Scientist: A lysine in a loop of the target, the Pseudomonadaceae type II toxin YafO, is held by both chains of this antibody Fv.

The target sequence is: MPSVKVSDLFKEVSDWYAFYTVFHDYKLFGDLPDFFGRDEPLDLADMRHIHLARTAKIQARWSREKRQFNRTTPIGEPENDYWLIYAYDDVAEEYLLLTITGPDAHNRKEWGSYLRTILAEIVEPWILGRWTYPDID

The starting design is: VH: QVQLQQSGAELVKPGASVKLSCKASGYTSNNYWIYWVKQRPGQGLEWIGEIYMRNGETNFNEKFKSKATLTVDKSSSTAYMQLSSLTSEDSAVYYCTRSGNSDYWGQGTLVTVSA VL: DIQMTQSPASLSVSVGETVTITCRASENIGINFAWYQQKQGKSPQLLVYAVSKLADGVPSRFSGSGSGTQYSLKINSLQSEDFGSYYCQHDDNDYSTFGGGTKLEIK

The two are predicted to dock like this:
Amino acid sequence: MPSVKVSDLFKEVSDWYAFYTVFHDYKLFGDLPDFFGRDEPLDLADMRHIHLARTAKIQARWSREKRQFNRTTPIGEPENDYWLIYAYDDVAEEYLLLTITGPDAHNRKEWGSYLRTILAEIVEPWILGRWTYPDID
Amino acid sequence: QVQLQQSGAELVKPGASVKLSCKASGYTSNNYWIYWVKQRPGQGLEWIGEIYMRNGETNFNEKFKSKATLTVDKSSSTAYMQLSSLTSEDSAVYYCTRSGNSDYWGQGTLVTVSA
Amino acid sequence: DIQMTQSPASLSVSVGETVTITCRASENIGINFAWYQQKQGKSPQLLVYAVSKLADGVPSRFSGSGSGTQYSLKINSLQSEDFGSYYCQHDDNDYSTFGGGTKLEIK
Repeated sequence: MPSVKVSDLFKEVSDWYAFYTVFHDYKLFGDLPDFFGRDEPLDLADMRHIHLARTAKIQARWSREKRQFNRTTPIGEPENDYWLIYAYDDVAEEYLLLTITGPDAHNRKEWGSYLRTILAEIVEPWILGRWTYPDID
Repeated sequence: QVQLQQSGAELVKPGASVKLSCKASGYTSNNYWIYWVKQRPGQGLEWIGEIYMRNGETNFNEKFKSKATLTVDKSSSTAYMQLSSLTSEDSAVYYCTRSGNSDYWGQGTLVTVSA
Repeated sequence: DIQMTQSPASLSVSVGETVTITCRASENIGINFAWYQQKQGKSPQLLVYAVSKLADGVPSRFSGSGSGTQYSLKINSLQSEDFGSYYCQHDDNDYSTFGGGTKLEIK
């Protein structure tokens, strides 16, 4: 059974513990929350993202979408465009929660260097086993 | 692991009704739809309808709307399908499934309608 | 209501061959399209969702493609465990329908 860890960076996210709990139940038990949408790799090694319904508009739109893949956040509506960023080590079977990006999460000009820094300074050393994170609870 | 456990095989007479169950087990919320699918021997899959576990909202294939009744008991994480006025055309395996990127299917319940 | 026309109804093929199964929708269904595999005596299993995305644990020899009204499942270098029946599905928020199926048998 995989484990879910939380980076020090993610602990700076408002309500990080609630996100951890929901993400844990989603990955381990398939309990998809209403505000989790499309879940895909980023084009950044082991990093992945989940679209988030953080606004009433997106929550309403997704209430009629049964398929997780169809639950997307829009490129042209920056105030509605948020992602949960995480990584997965398939050898260790371990997830690592990293951050939330947004508004305008699709904007690679705004977020690209930030995500590349997270890859280089957090994810790559963690994959290589240079540090570990404690269990939550 | 999430699992869908269906009730056992049924042998029933024409004109009767039968109530099939589909129990979700493992650590789950009620925020998912349960689909019901019919498969006659040697034939393909037919979507009957669906029910939302949290609130009992339903959608149906029009062909089955008068045949099937869907209900839920969310305290036991169990969905039910009642089939009424059974005929030989209702003899089939009935599956329940939980939709998503990671599908979960019940093992199927064989219903045999025989005089 | 949407009709899904699947072809062929059956194929007799050898291990190692490449096969393509097609499905035609009566109207444009976009990405609301999936493929299922059913081995004899077993429940169906999801192979492909959203046209081209492989479900967890599905080997890369499977691939899905298509758009609009025309969709395909391709199996490269067919293995002995791939024999069985295959079903396409349209699934939107209010309604779902399956194709008639394709039975894949050992030659």

With each chain numbered sequentially, what holds that lysine, and what surrounds it?

Colleague: The structures and binding changes are all computational predictions, not measurements. Target Lys66 rests against heavy Trp33, forms a salt bridge with heavy Glu50 and hydrogen bonds to the light CDR3 backbone. The light chain also meets target Arg67 and Phe69, while the heavy chain reaches a second loop, target Gly30 to Asp34.

Scientist: What does heavy M53P/S99I do?

Colleague: Heavy Met53 has no lasting target contact, and Ser99, in CDR3, only grazes target Arg67. The variant is predicted to bind better and becomes the running best. Ile99 packs against target Lys66 and Arg67, while Pro53 stays off the target. Those basic side chains have long hydrocarbon stems that probably suit isoleucine, though neither mutation is tested alone.

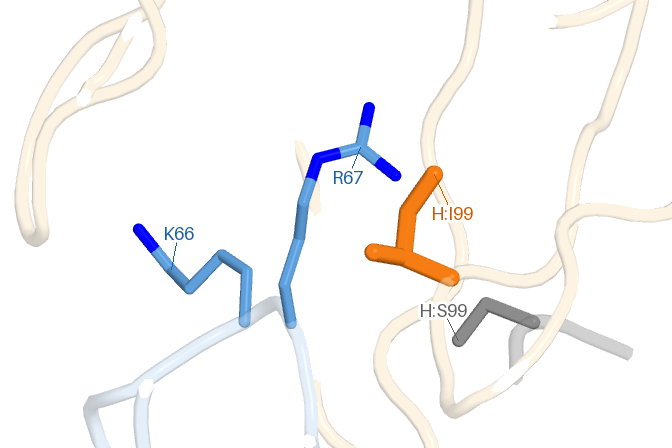
Heavy S99I beside target Lys66 and Arg67, with the old side chain gray, the new one orange and target residues blue. Only one of the repeated predictions is pictured each time, with dashes for its possible hydrogen bonds; the text follows the consensus of the predictions, so the two can differ.

Scientist: And heavy N31G with light F33L/N93Q?

Colleague: Heavy Asn31 lies against target Leu32 and hydrogen bonds to its backbone. Light Asn93 contacts target Arg64 and Lys66, and light Phe33 has no regular partner. Predicted binding is stronger, so all three carry forward. Light Gln93 keeps those contacts and adds a hydrogen bond to target Glu65, plausibly through its longer reach. Heavy Gly31 touches little, but heavy Tyr52 now bonds to target Asp34, and heavy Arg54 to the target Leu32 backbone. Either chain could supply the gain.

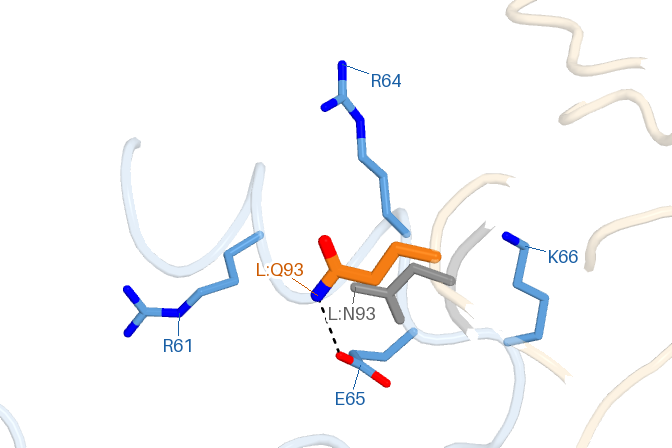
Light N93Q with target Arg61, Arg64, Glu65 and Lys66.

Scientist: How about heavy S29L with light V51A?

Colleague: Heavy Ser29, in CDR1, hydrogen bonds to target Asp31 and the Leu32 backbone, while light Val51 makes no consistent contact. The pair is computed to be favorable and joins the running best. Neither new residue engages the target, and heavy Tyr32 loses a bond to the target Gly30 backbone, so the contacts don't explain the improvement.

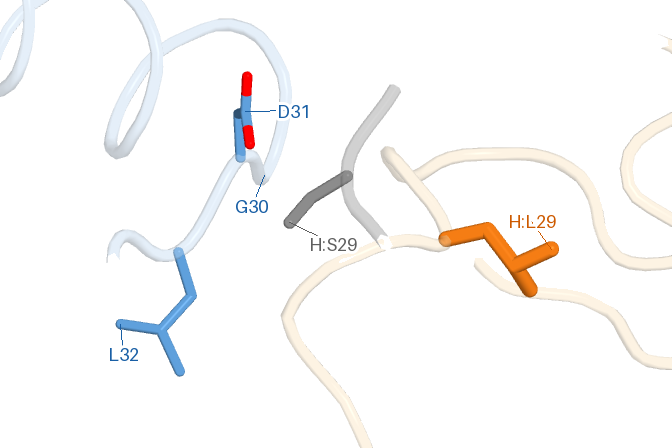
Heavy S29L near target Gly30, Asp31 and Leu32.

Scientist: What happens with heavy Y32F/E50Y/R54I?

Colleague: Heavy Tyr32 leans on target Leu32, while Glu50 and Arg54 form salt bridges with target Lys66 and Asp34, respectively. This variant is expected to be a far weaker binder and is dropped. Its placement on the target is too uncertain to read contacts from. Removing both complementary charges is a likely cause, but the three effects can't be separated.

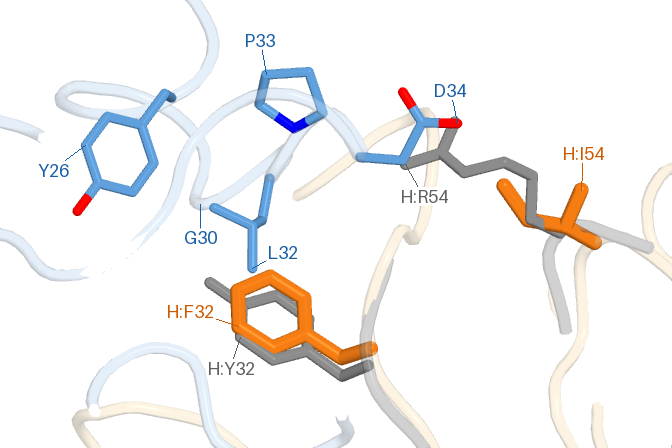
Heavy Y32F/R54I with target Tyr26, Gly30, Leu32, Pro33 and Asp34.

Scientist: What about heavy G31V/G100T?

Colleague: Heavy Gly31 brushes target Leu32 and Arg71, and Gly100 skims target Lys66 through Gln68. The predicted effect is strongly negative, so both glycines stay. Thr100 actually gains packing against target Lys66 and bonds to the Lys66 and Gln68 backbones, but heavy Thr28 loses its bonding to target Phe29. Branched side chains may distort loops that rely on glycine's small size or flexibility.

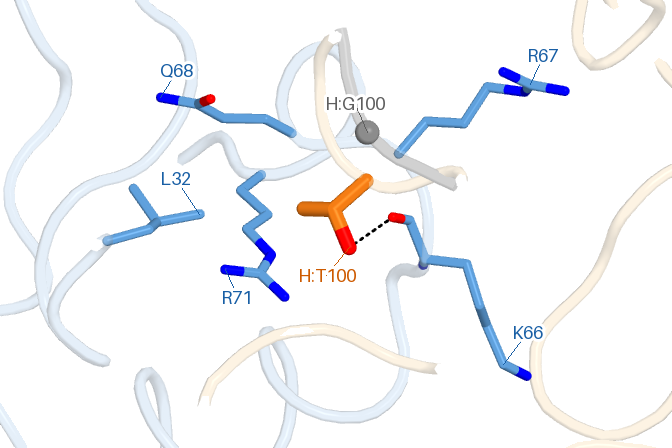
Heavy G100T among target Leu32, Lys66, Arg67, Gln68 and Arg71.

Scientist: And heavy Y27F/Y35W/G100D?

Colleague: Heavy Tyr27 lightly touches target Phe29 and Gly30, Tyr35 sits against target Lys66, and Gly100 skims that lysine's loop. The variant is predicted to bind worse, and the running best stands. Phe27 changes little, Trp35 loses the lysine, and Asp100 hydrogen bonds to target Arg67 and Gln68 as heavy Asn101 lets go of Gln68. Tryptophan may be too bulky here, or replacing Gly100 may again be costly.

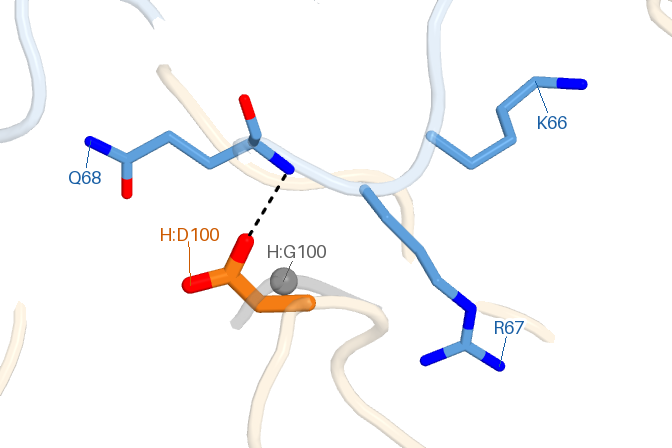
Heavy G100D next to target Lys66, Arg67 and Gln68.

Scientist: What does heavy E57D do alone?

Colleague: Heavy Glu57, in CDR2, forms a salt bridge with target Arg64. Predicted binding is about the same, and Glu57 is retained. The shorter aspartate loses the bridge, while light Asp91 gains packing against target Lys66. Either that compensates or this bridge is worth little.

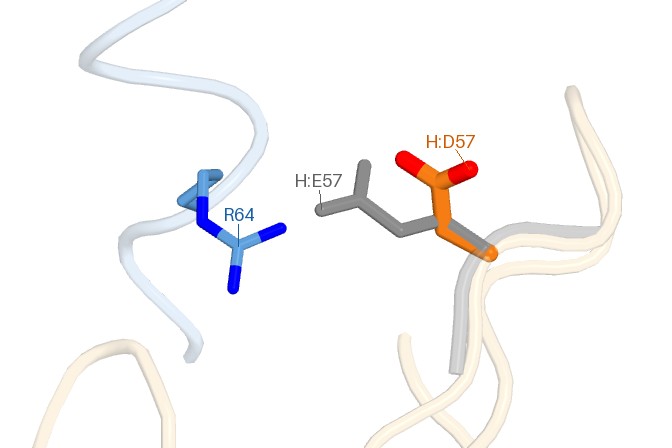
Heavy E57D near target Arg64.

Scientist: How does heavy Y32S with light A34Y fare?

Colleague: Heavy Tyr32 rests on target Leu32, and light Ala34 just reaches target Arg67. The pair is computed to be highly unfavorable and is discarded. Heavy Ser32 loses touch with the target, and heavy Thr28 and Trp33 give up bonds to the target backbone, although light Tyr34 packs against Arg67. The lost ring may leave a gap, or the added one may crowd the arginine.

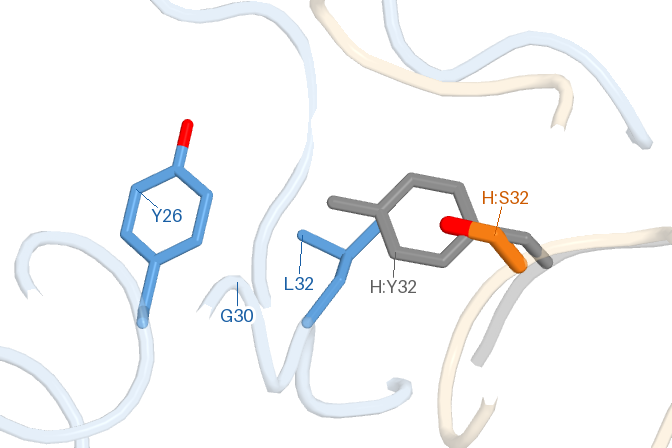
Heavy Y32S with target Tyr26, Gly30 and Leu32.

Scientist: And heavy Y32H/Y35F?

Colleague: These tyrosines lie against target Leu32 and Lys66, respectively. The predicted effect is roughly neutral, leaving the running best unchanged. Both new rings preserve the packing, and His32 hydrogen bonds to the target Gly30 backbone. That suggests the rings matter more than their hydroxyls, though a new salt bridge from heavy Arg54 to target Asp31 could mask a cost.

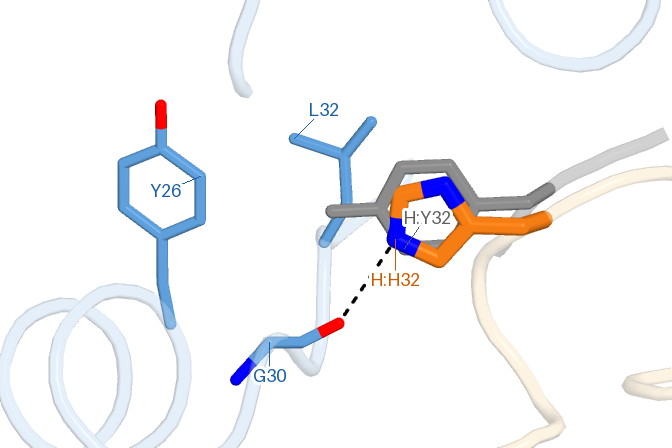
Heavy Y32H beside target Tyr26, Gly30 and Leu32.

Scientist: What about light I31R?

Colleague: Light Ile31, in CDR1, makes glancing contact with target Phe69. The variant is predicted to bind about equally well and isn't adopted. Arg31 finds no lasting partner, so this position probably contributes little.

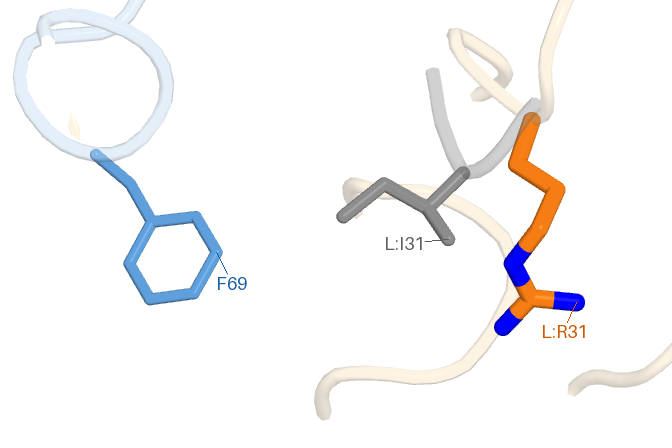
Light I31R near target Phe69.

Scientist: What comes of heavy Y27L?

Colleague: Heavy Tyr27 only brushes target Phe29 and Gly30. This variant is expected to be a stronger binder and becomes the running best. Leu27 makes no sustained contact itself, but heavy Thr28 trades its bonds to the target Phe29 backbone for packing against Gly30 and a hydrogen bond to Asp31. Heavy Asn30 also settles against target Asp31. The benefit seems indirect, through a reseating of heavy CDR1.

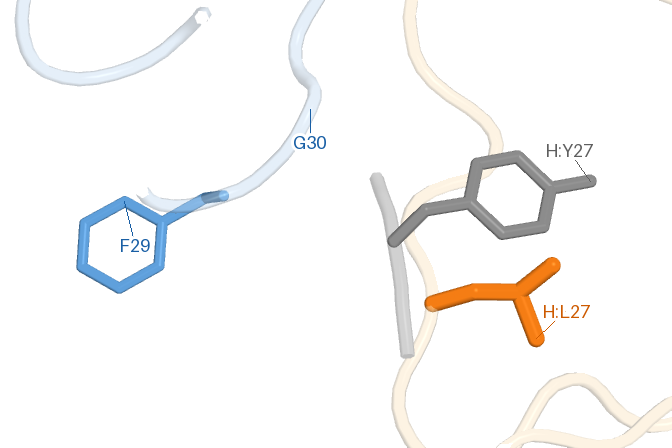
Heavy Y27L with target Phe29 and Gly30.

Scientist: And heavy N30H?

Colleague: Heavy Asn30 has that contact with target Asp31, plus a backbone-to-backbone hydrogen bond with target Leu32. Predicted binding is weaker, so Asn30 stays. His30 merely grazes target Gly30 through Leu32, suggesting that the larger ring can't sit close enough to preserve the backbone pairing.

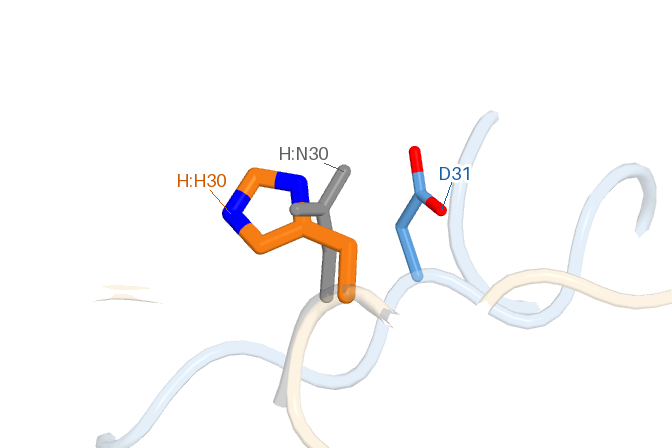
Heavy N30H beside target Asp31.

Scientist: How about heavy N30D/I99L?

Colleague: Heavy Asn30 holds target Asp31 and Leu32, and Ile99 presses against target Lys66. The predicted effect is negative, and neither mutation is kept. Asp30 disengages, heavy Thr28 loses its bond to target Asp31, and Leu99 scarcely reaches target Lys66 and Arg67. Repulsion between the aspartates is plausible, as is a poorer fit from leucine's different branching.

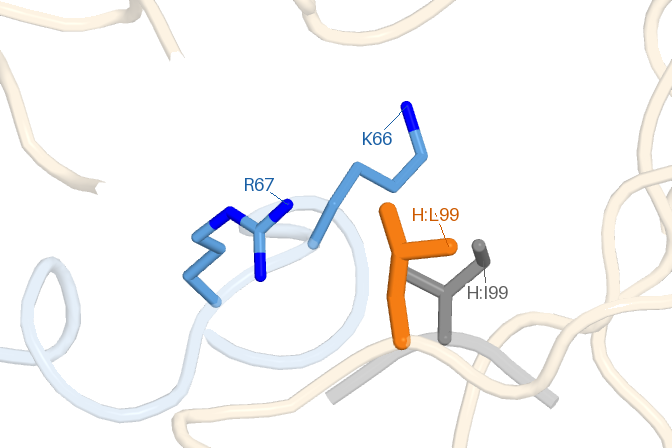
Heavy I99L with target Lys66 and Arg67.

Scientist: What does heavy Y32N do?

Colleague: In the running best, heavy Tyr32 covers target Gly30 and Leu32 and hydrogen bonds to the Gly30 backbone. The mutation is computed to be unfavorable and is set aside. Asn32 keeps only a faint contact with Leu32, and heavy Thr28 and Asn30 lose contacts with target Asp31. Together with the serine and histidine variants, this suggests a ring here helps seat the loop. The phenylalanine variant can't test that, since it also removes salt bridges.

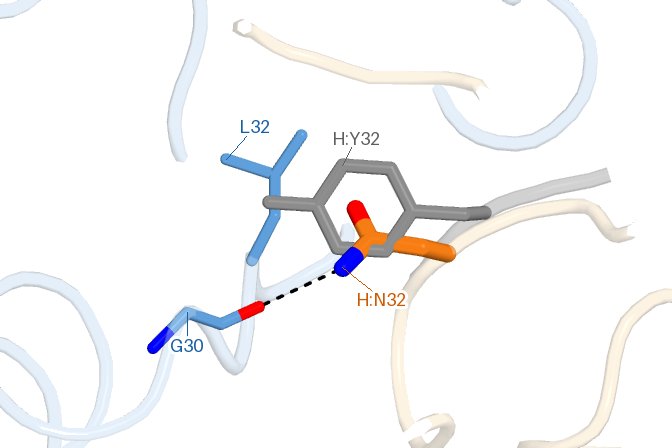
Heavy Y32N near target Gly30 and Leu32.

Scientist: And heavy R54N with light Y49W?

Colleague: Heavy Arg54 pairs with target Asp34 and bonds to the Leu32 backbone, while light Tyr49, a framework residue, lies against target Arg67 and Phe69. The variant is predicted to bind worse and isn't carried forward. Light Trp49 keeps the same partners, but heavy Asn54 hardly reaches the target, and heavy Trp33, Tyr52 and Ile99 lose contacts too. Losing arginine's length and charge seems the likelier cause, though the tryptophan may contribute.

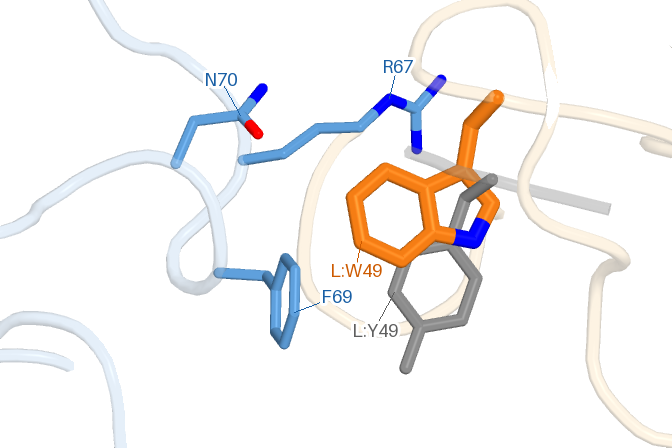
Light Y49W with target Arg67, Phe69 and Asn70.

Scientist: Which design is best overall?

Colleague: The one carrying heavy Y27L/S29L/N31G/M53P/S99I and light F33L/V51A/N93Q. It is expected to be a far stronger binder than the start, and its interface is modelled with confidence.

Its sequence is: VH: QVQLQQSGAELVKPGASVKLSCKASGLTLNGYWIYWVKQRPGQGLEWIGEIYPRNGETNFNEKFKSKATLTVDKSSSTAYMQLSSLTSEDSAVYYCTRIGNSDYWGQGTLVTVSA VL: DIQMTQSPASLSVSVGETVTITCRASENIGINLAWYQQKQGKSPQLLVYAASKLADGVPSRFSGSGSGTQYSLKINSLQSEDFGSYYCQHDDQDYSTFGGGTKLEIK

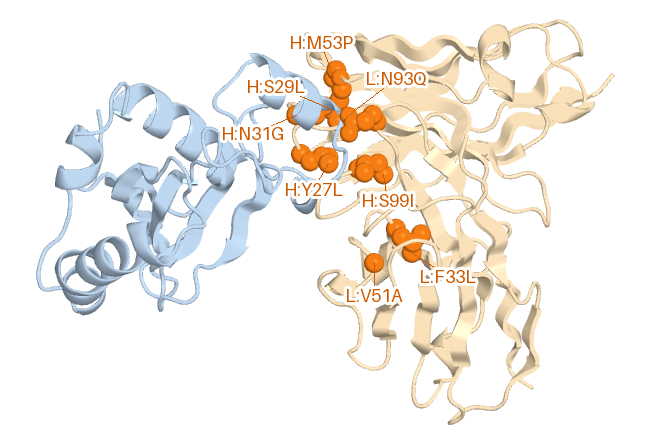
The whole final complex, with the target pale blue, the binder pale orange and side chains that differ from the start as orange spheres.

Scientist: So what does this target want from a binder?

Colleague: The predictions favor surrounding its basic loop with both opposite charge and nonpolar surface. Target Lys66 takes an acid at heavy 50, aromatics at heavy 33 and 35, and isoleucine at heavy 99. Target Arg67 meets heavy Asp103 and light Tyr36, Leu46 and Tyr49, with Tyr49 also covering target Phe69. Light Gln93 supplies a long polar side chain for target Glu65.

At the other loop, they favor a ring at heavy 32 against target Leu32, a small neutral amide at heavy 30 beside target Asp31, and arginine at heavy 54 for target Asp34. Leucine is preferred to tyrosine at heavy 27, apparently for how it positions its neighbors.

They disfavor histidine at heavy 30 and asparagine at heavy 32. With less certainty, because the mutations come in groups, they also argue against removing the charges at heavy 50 and 54, replacing the glycines at heavy 31 and 100, placing an acid at heavy 30, or adding bulk at heavy 35 or light 34.